# Designing a minibinder for RsbW

The target is the serine/threonine-protein kinase RsbW from *Granulicella rosea*.

Target sequence: MVGMQLNPATIRLQPALDDLVRLVDAVESFAAEHGLRPADAHALTLAAEELFANTVKHSQPPAGYVEFTLGLADGVVTAVYIDDGAPFDPTARAAPDTTLPAELRPIGGLGIYFIQRTMQSFAYERLDGRNVLRFTRKLA

Starting binder sequence: MEKVLRRFDKQYRGVVLEEEGYQKYKKTFDRFFIVYADLYPELTEDQIFDLAAESALLKYLDIHVDDEKEQKKMLKRFEERR

Predicted complex (target, then binder):
């Protein structure tokens, strides 16, 4: 049963900023259920928000839905984020150039850098007409 | 840690938000602050504050400010107040 997630939580969202609160509530409920440290809970929340904002603001044509799944096994949280928007691989973006003034830097790129910095893995796959993003966080 | 929090009508490095915007920013700031404090135990509280304030501003602008010109204006004010 390697890789089986204990007590997974899946939520389906409309890709609209009004549904961001439902995404955040799902992560916070998962964190509370499993007793996650605040740092772990907040890292997951901020990562999920970043991916959702990208789908809402940058998918062309717009996505029809988002699915988000959290699971915990062997001290590792696995998150699976799926949207049916146009192909978009955020892991292929260049790292932000922090030597530039902030007004010259791409605003969205720093959010992806945060995910890469705080998660043990972050991977993209285009599968069956959907963007599938996976990230993991090892719990202390 | 309440003392490191800024009022919404004071400088967040030159950024001034109305009450609702400030509450969204503050919630995001608190999350970044906690994550960065855990990730960078070697940094001082002031250094963590600056990282969290910048990250929270960028996320707020990305999510809640549609006008790119306004985004750049707010970022420029933030950089001038470092």
């Amino acid at each position: 049963m390697v890789g089986m997630q204990l007590n997974p939580a899946t939520i389906r969202l409309q890709p609209a900023l009004d549904d961001l609160v439902r995404l955040v509530d799902a992560v916070e409920s998962f964190a509370a259920e499993h007793g996650l440290r605040p740092a772990d809970a907040h890292a997951l929340t901020l990562a999920a928000e970043e991916l959702f904002a990208n789908t809402v603001k940058h998918s062309q044509p717009p996505a029809g839905y988002v699915e988000f799944t959290l699971g915990l096994a062997d001290g590792v949280v696995t998150a699976v984020y799926i949207d049916d928007g146009a192909p978009f691989d955020p892991t292929a973006r260049a790292a932000p150039d922090t030597t530039l003034p902030a007004e010259l830097r791409p605003i969205g790129g720093l959010g992806i850098y945060f995910i890469q910095r705080t998660m043990q893995s972050f991977a993209y796959e285009r599968l069956d007409g959907r963007n599938v993003l996976r990230f993991t966080r090892k719990l202390a | 840690m309440e003392k490191v929090l800024r009022r919404f009508d004071k400088q967040y490095r030159g950024v001034v938000l109305e009450e609702e915007g400030y509450q969204k920013y503050k919630k995001t700031f608190d999350r970044f602050f906690i994550v960065y404090a855990d990730l960078y135990p070697e940094l001082t509280e002031d250094q963590i504050f600056d990282l969290a304030a910048e990250s929270a501003l960028l996320k707020y602008l990305d999510i809640h400010v549609d006008d790119e010109k306004e985004q750049k204006k707010m970022l420029k004010r933030f950089e001038e107040r470092r």

All structures and binding outcomes here are computed, not measured.

## D38S, D62A and I63R

What happens when the binder takes D38S in helix 2, with D62A and I63R in helix 3?

The variant is predicted to bind far more weakly than the starting design, which remains the incumbent (the best so far). S38 gives up salt bridges to the target's R37 and R137, and binder D66 loses target K57. A62 removes a negative charge beside target E50 and R63 pairs with target E49, but these apparently cannot compensate.

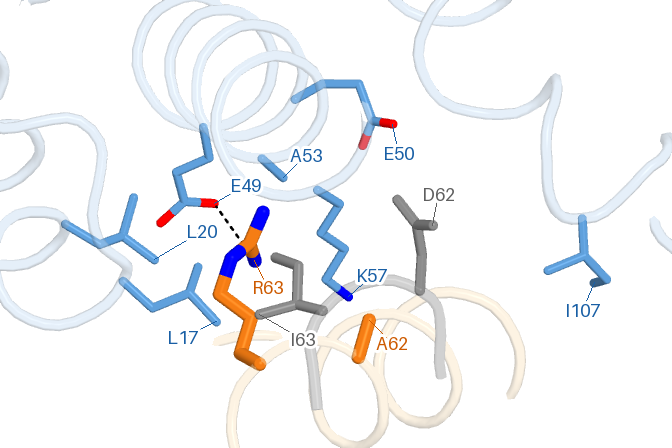
I63R and D62A near target L20, E49, E50 and K57, with old side chains gray, new ones orange and target residues blue. In every panel, a dashed line is a polar contact in that particular model; some don't hold up in repeat predictions, and the text doesn't count them.

## K72R

Does K72R, in helix 4, make a difference?

Predicted binding is about the same, so the incumbent stays. The lysine only grazed target E103, whereas arginine rests against it and hydrogen-bonds to the backbone of target E103 and R105. Binder E54 loses its salt bridge to R105, perhaps cancelling the gain.

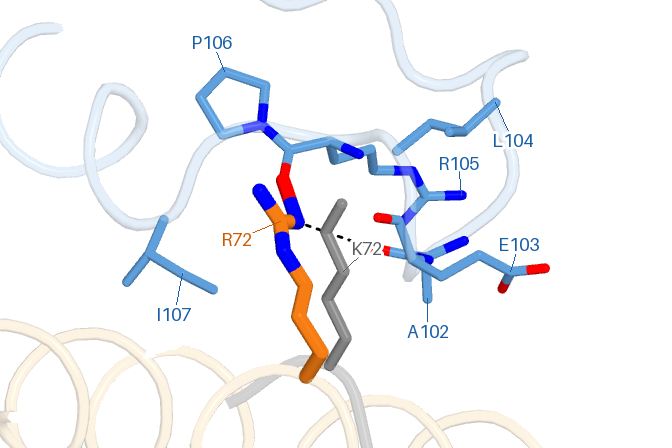
K72R beside target E103 and R105.

## V35M, D66N and K72Y

How do V35M, D66N and K72Y fare together?

This variant is expected to be a weaker binder and is dropped. Methionine keeps target A43 but trades H42 and F114 for T118. Uncharged N66, in the loop after helix 3, loses the salt bridge to target K57, and Y72 finds no lasting partner. Any of these could contribute.

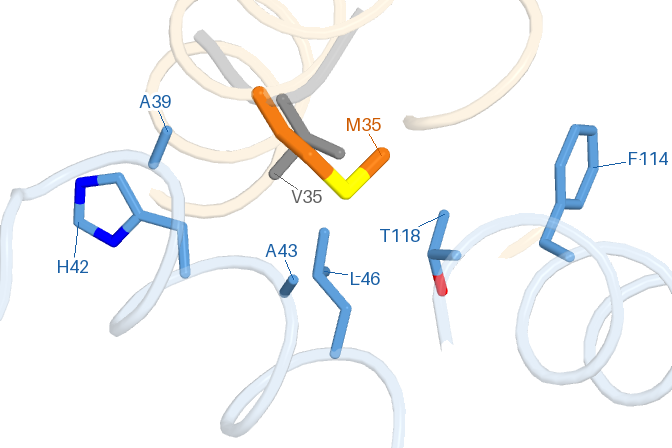
V35M among target H42, A43, F114 and T118.

## Y36F, L39Y and L61Q

What comes of Y36F and L39Y in helix 2, plus L61Q in helix 3?

The variant is predicted to bind more weakly than the incumbent. F36 still lies against target F114, and Y39 improves on leucine's faint contact with target R117 and T118, adding a backbone hydrogen bond. Polar Q61, however, abandons target I107, a possible cost among several changes.

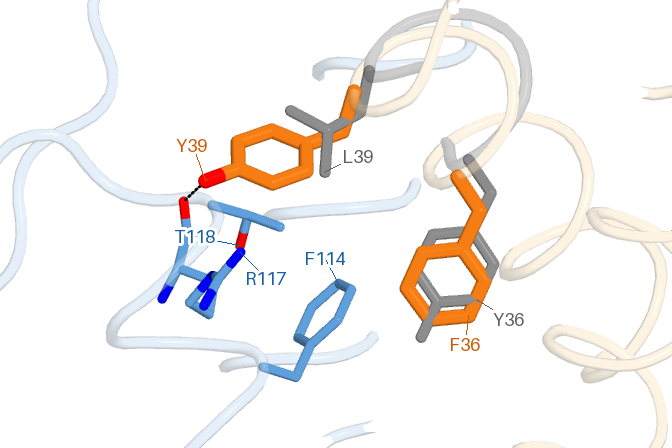
L39Y and Y36F near target F114, R117 and T118.

## L39D

How does L39D do by itself?

It is expected to be a stronger binder and becomes the incumbent. Leucine only brushed target R117 and T118, while aspartate takes over the salt bridge to target R137 from binder D38. An acid probably suits this arginine-rich patch better than a hydrocarbon.

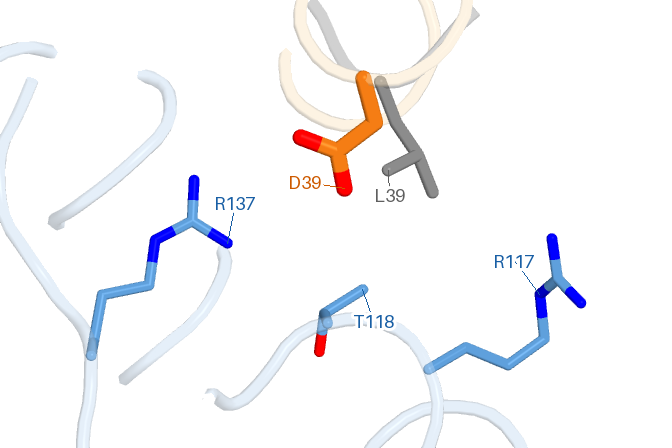
L39D near target R117, T118 and R137.

## R31K

What does R31K do in helix 2?

Predicted binding hardly changes, and arginine is retained. Lysine stays against target H42 and L46 but loses T45 and the salt bridges to E28 and E49. Those charge pairs may matter less than they appear to.

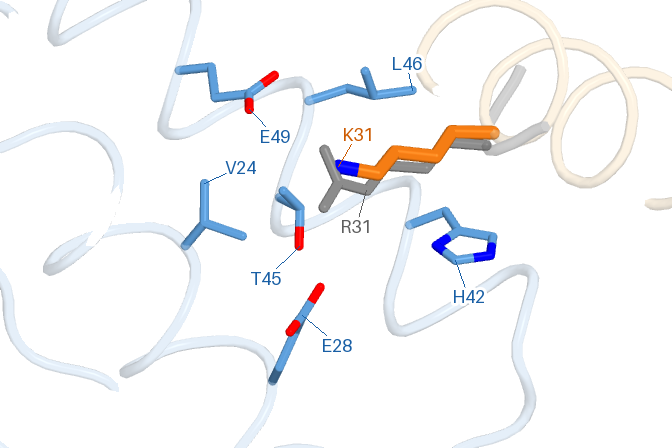
R31K near target E28, H42, L46 and E49.

## D30F

What about D30F, one position earlier?

The variant is expected to bind about as well as the incumbent and is not kept. Aspartate had no persistent partner, and the ring merely skims target H42, probably burying little surface. Binder R31 also loses its bridge to target E49.

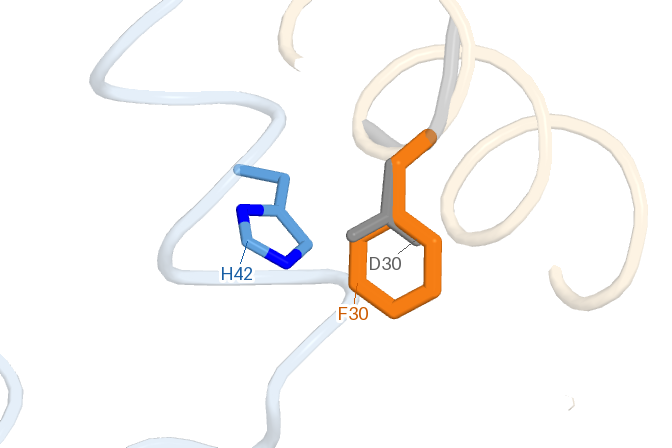
D30F beside target H42.

## H64F

How does H64F, in helix 3, compare?

It leaves predicted binding essentially unchanged, so histidine stays. Phenylalanine reaches target L20, which histidine did not hold, but this added hydrophobic contact brings no evident benefit.

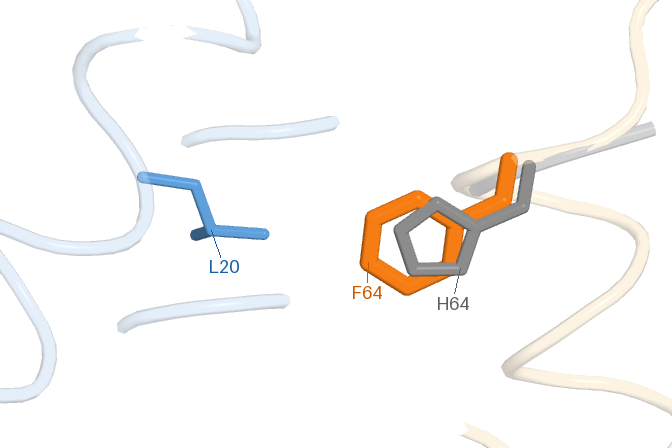
H64F beside target L20.

## L58V, D66V and L75F

What follows from L58V, D66V and L75F?

Weaker binding is predicted, and the incumbent stands. The binder settles differently, with V58 against target L110, which leucine only grazed. F75 loses leucine's faint touch on target E103, and V66 cannot pair with target K57. That bridge has vanished in other weaker variants too, though always amid other changes.

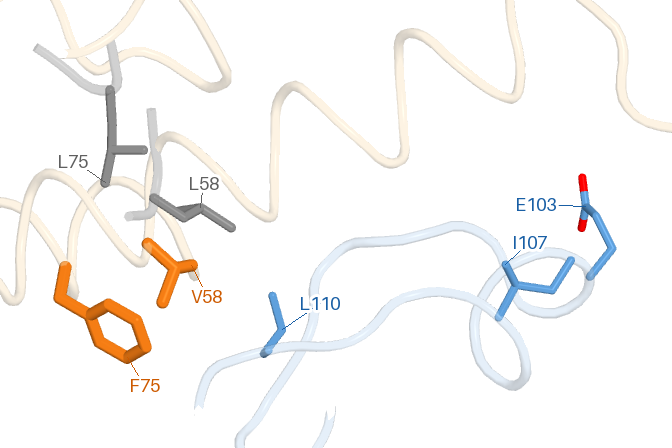
L58V and L75F near target E103, I107 and L110.

## R31I, L58Y and L61I

Where do R31I, L58Y and L61I lead?

The result is expected to be a much weaker binder and is discarded. I31 keeps hydrophobic contacts but cannot form arginine's salt bridges. Bulky Y58 meets target I107 and G108, while I61 loses I107. The binder repositions, pulling its F32 off target L46 and its I34 off target P38 and A39, which may explain the drop.

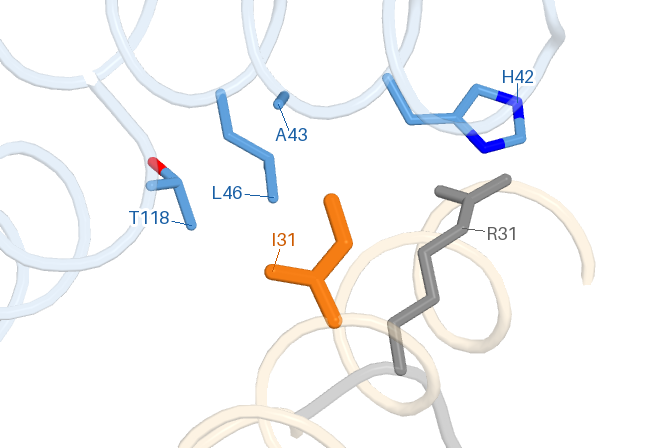
R31I near target H42, A43 and L46, with the old binder laid onto the new pose.

## F32L, V35R and Q71G

How does the binder respond to F32L, V35R and Q71G?

It is predicted to bind far more weakly, and no reliable placement emerges, so the incumbent stays. Previously, binder F32 lay against target L46 and F114, V35 against A39, H42, A43 and F114, and Q71 against I107. A long, charged arginine plausibly fits valine's mostly nonpolar site poorly, though the smaller leucine and helix-loosening glycine could also contribute.

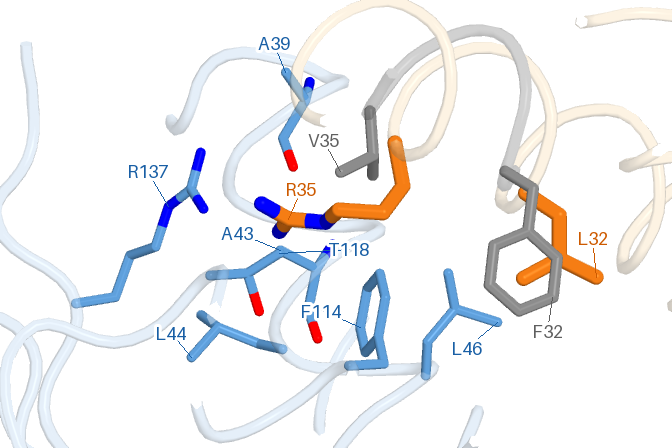
V35R and F32L near target A43, L46 and F114, with the variant laid onto the earlier design's pose.

## L58A

What is the effect of L58A, in helix 3?

Expected binding strength is about level, and leucine is kept. Alanine nestles against target I107 and L110, which leucine touched only lightly, suggesting that this position needs little bulk.

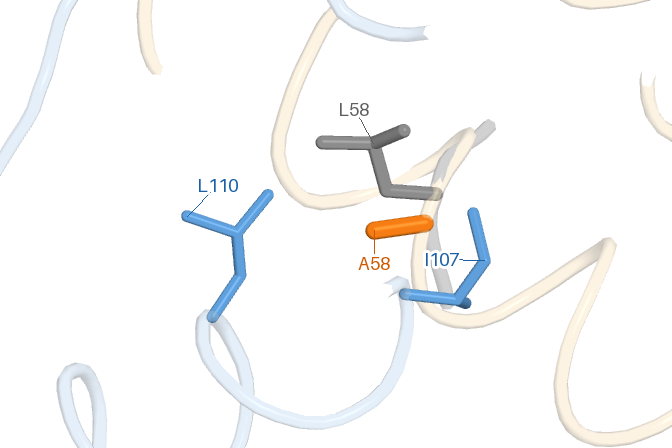
L58A beside target I107 and L110.

## K72E

What does reversing a charge with K72E do?

This variant is predicted to bind more weakly and is set aside. Neither side chain holds the target, so direct contacts do not explain it. Repulsion from nearby target E103 is one possibility.

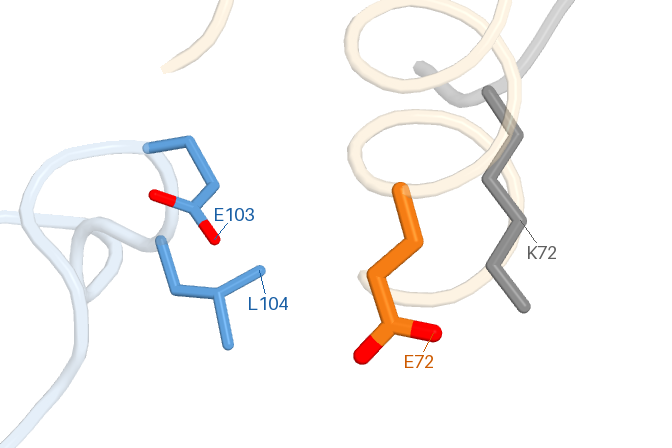
K72E near target E103 and L104.

## D62A

How does D62A behave alone?

Predicted binding stays about even, so it is not adopted. Alanine removes the like charge beside target E50 and keeps the backbone hydrogen bond to target K57, while binder K59 loses a bridge to target E49. This suggests that D38S or I63R caused the first variant's large decline, although the background has since changed.

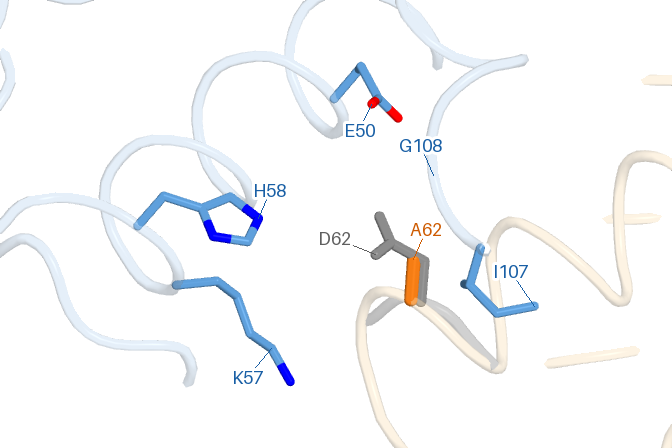
D62A near target E50 and K57.

## D62S

And D62S, at the same position?

It too is expected to bind much as the incumbent does, and aspartate remains. Serine likewise removes the charge and preserves the bond to target K57, which runs through the backbone and needs no particular side chain.

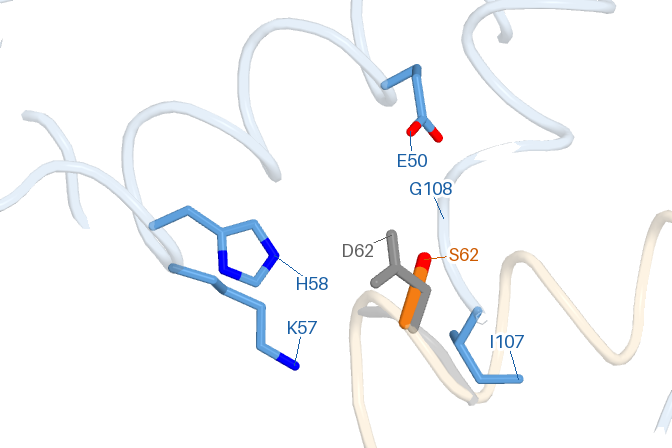
D62S near target E50 and K57.

## S55D, K59H and K72R

What do S55D and K59H in helix 3 do alongside K72R?

The variant is predicted to bind more tightly and becomes the incumbent, carrying all three mutations. Where serine had no partner, D55 forms a salt bridge with target R117. H59 stays against target L46 and replaces lysine's salt bridges to E49 and E50 with hydrogen bonds. R72 engages the backbone of target A102 and R105 and rests on E103 and I107. K72R alone was neutral earlier, but no variant isolates the source of this gain.

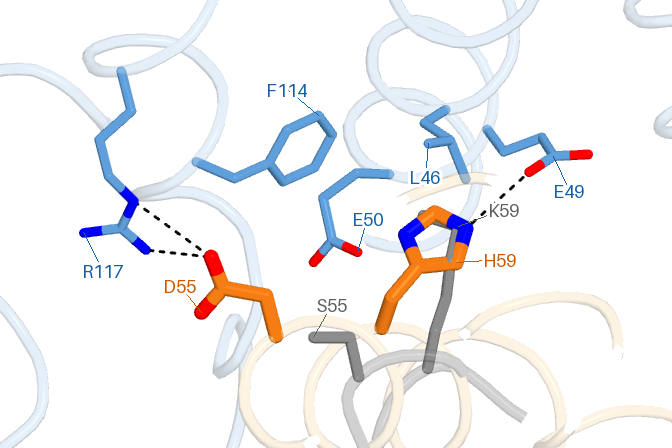
K59H and S55D near target L46, E49, E50 and R117.

## Y36W, H59N and R72L

How do Y36W, H59N and R72L compare with the new incumbent?

Expected binding is similar, and none is carried forward. W36 exchanges tyrosine's hydrogen bond to target R117 for contact with Y113, F114 and R117. N59 keeps only the bond to target E49, L72 disengages, and binder D55 loses its bridge. Tryptophan's broad surface may offset these losses, or they may be individually minor.

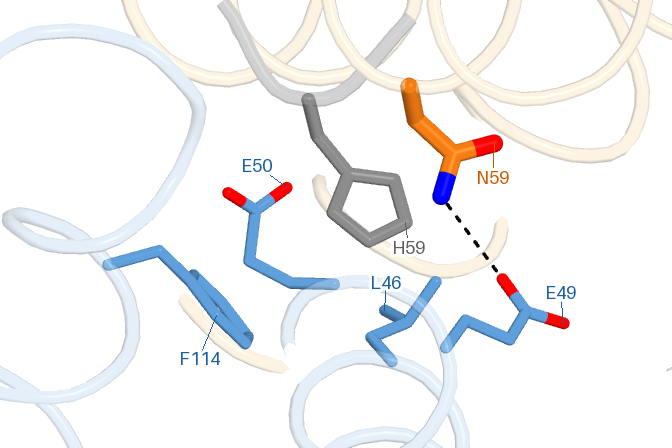
H59N near target L46, E49 and E50.

## E68A

What happens with E68A, in helix 4?

A weaker binder is expected, so glutamate stays. Its side chain lay against target I107, and alanine does not. Binder H59 and R72 also shed contacts, suggesting that E68 helps seat this part of the binder.

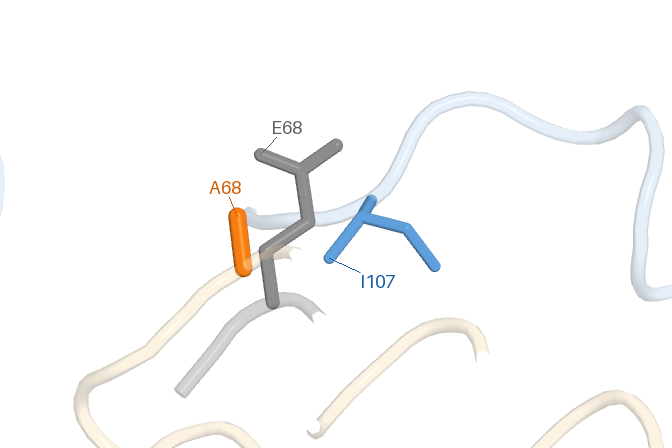
E68A beside target I107.

## L75I

What does L75I do further along helix 4?

It is predicted to bind more weakly, and leucine is retained. Leucine rested on target A102, while isoleucine leaves it and only brushes L110. The two are the same size, so branching nearer the backbone probably spoils the fit.

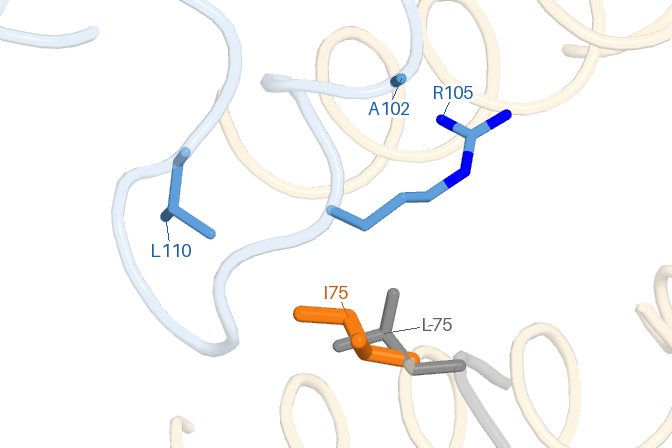
L75I near target A102, R105 and L110.

## The final design

The best design carries L39D, S55D, K59H and K72R. It is predicted to bind more tightly than the start, with a confidently modelled interface.

Final binder sequence: MEKVLRRFDKQYRGVVLEEEGYQKYKKTFDRFFIVYADDYPELTEDQIFDLAAEDALLHYLDIHVDDEKEQRKMLKRFEERR

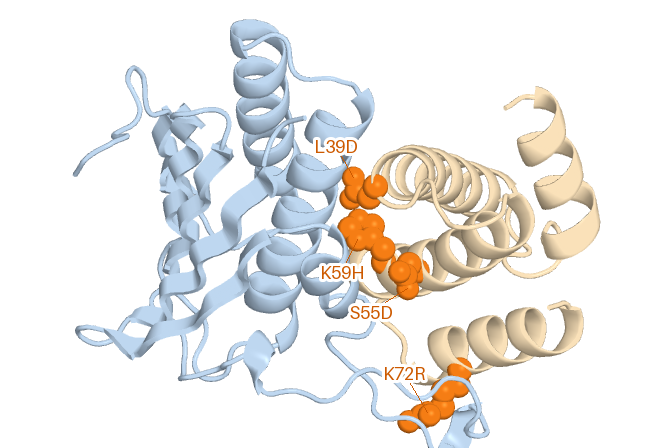
The final complex, with the target pale blue, the binder pale orange and side chains that differ from the start as orange spheres.

## What this target wants

The predictions favor a nonpolar center, with binder F32, I34 and V35 covering target P38, A39, H42, A43, L46 and F114. Around it they favor binder acids facing target bases: D38 to R37, D39 to R137, D55 to R117 and D66 to K57. Only D39's benefit is isolated. Facing target E49 and E50, they favor basic or hydrogen-bonding side chains, as at binder R31 and H59. Along the target's A102–I107 stretch, they favor the reach of binder E68, a basic residue at 72 and leucine at 75.

Binder positions 30, 58, 62 and 64 tolerate the single mutations tried, without predicted gain. The predictions argue against an acid at 72, alanine at 68 and isoleucine at 75. Less certainly, because the evidence comes from combined mutations, they discourage a charge at 35, replacing L61, or removing the acids at 38 and 66.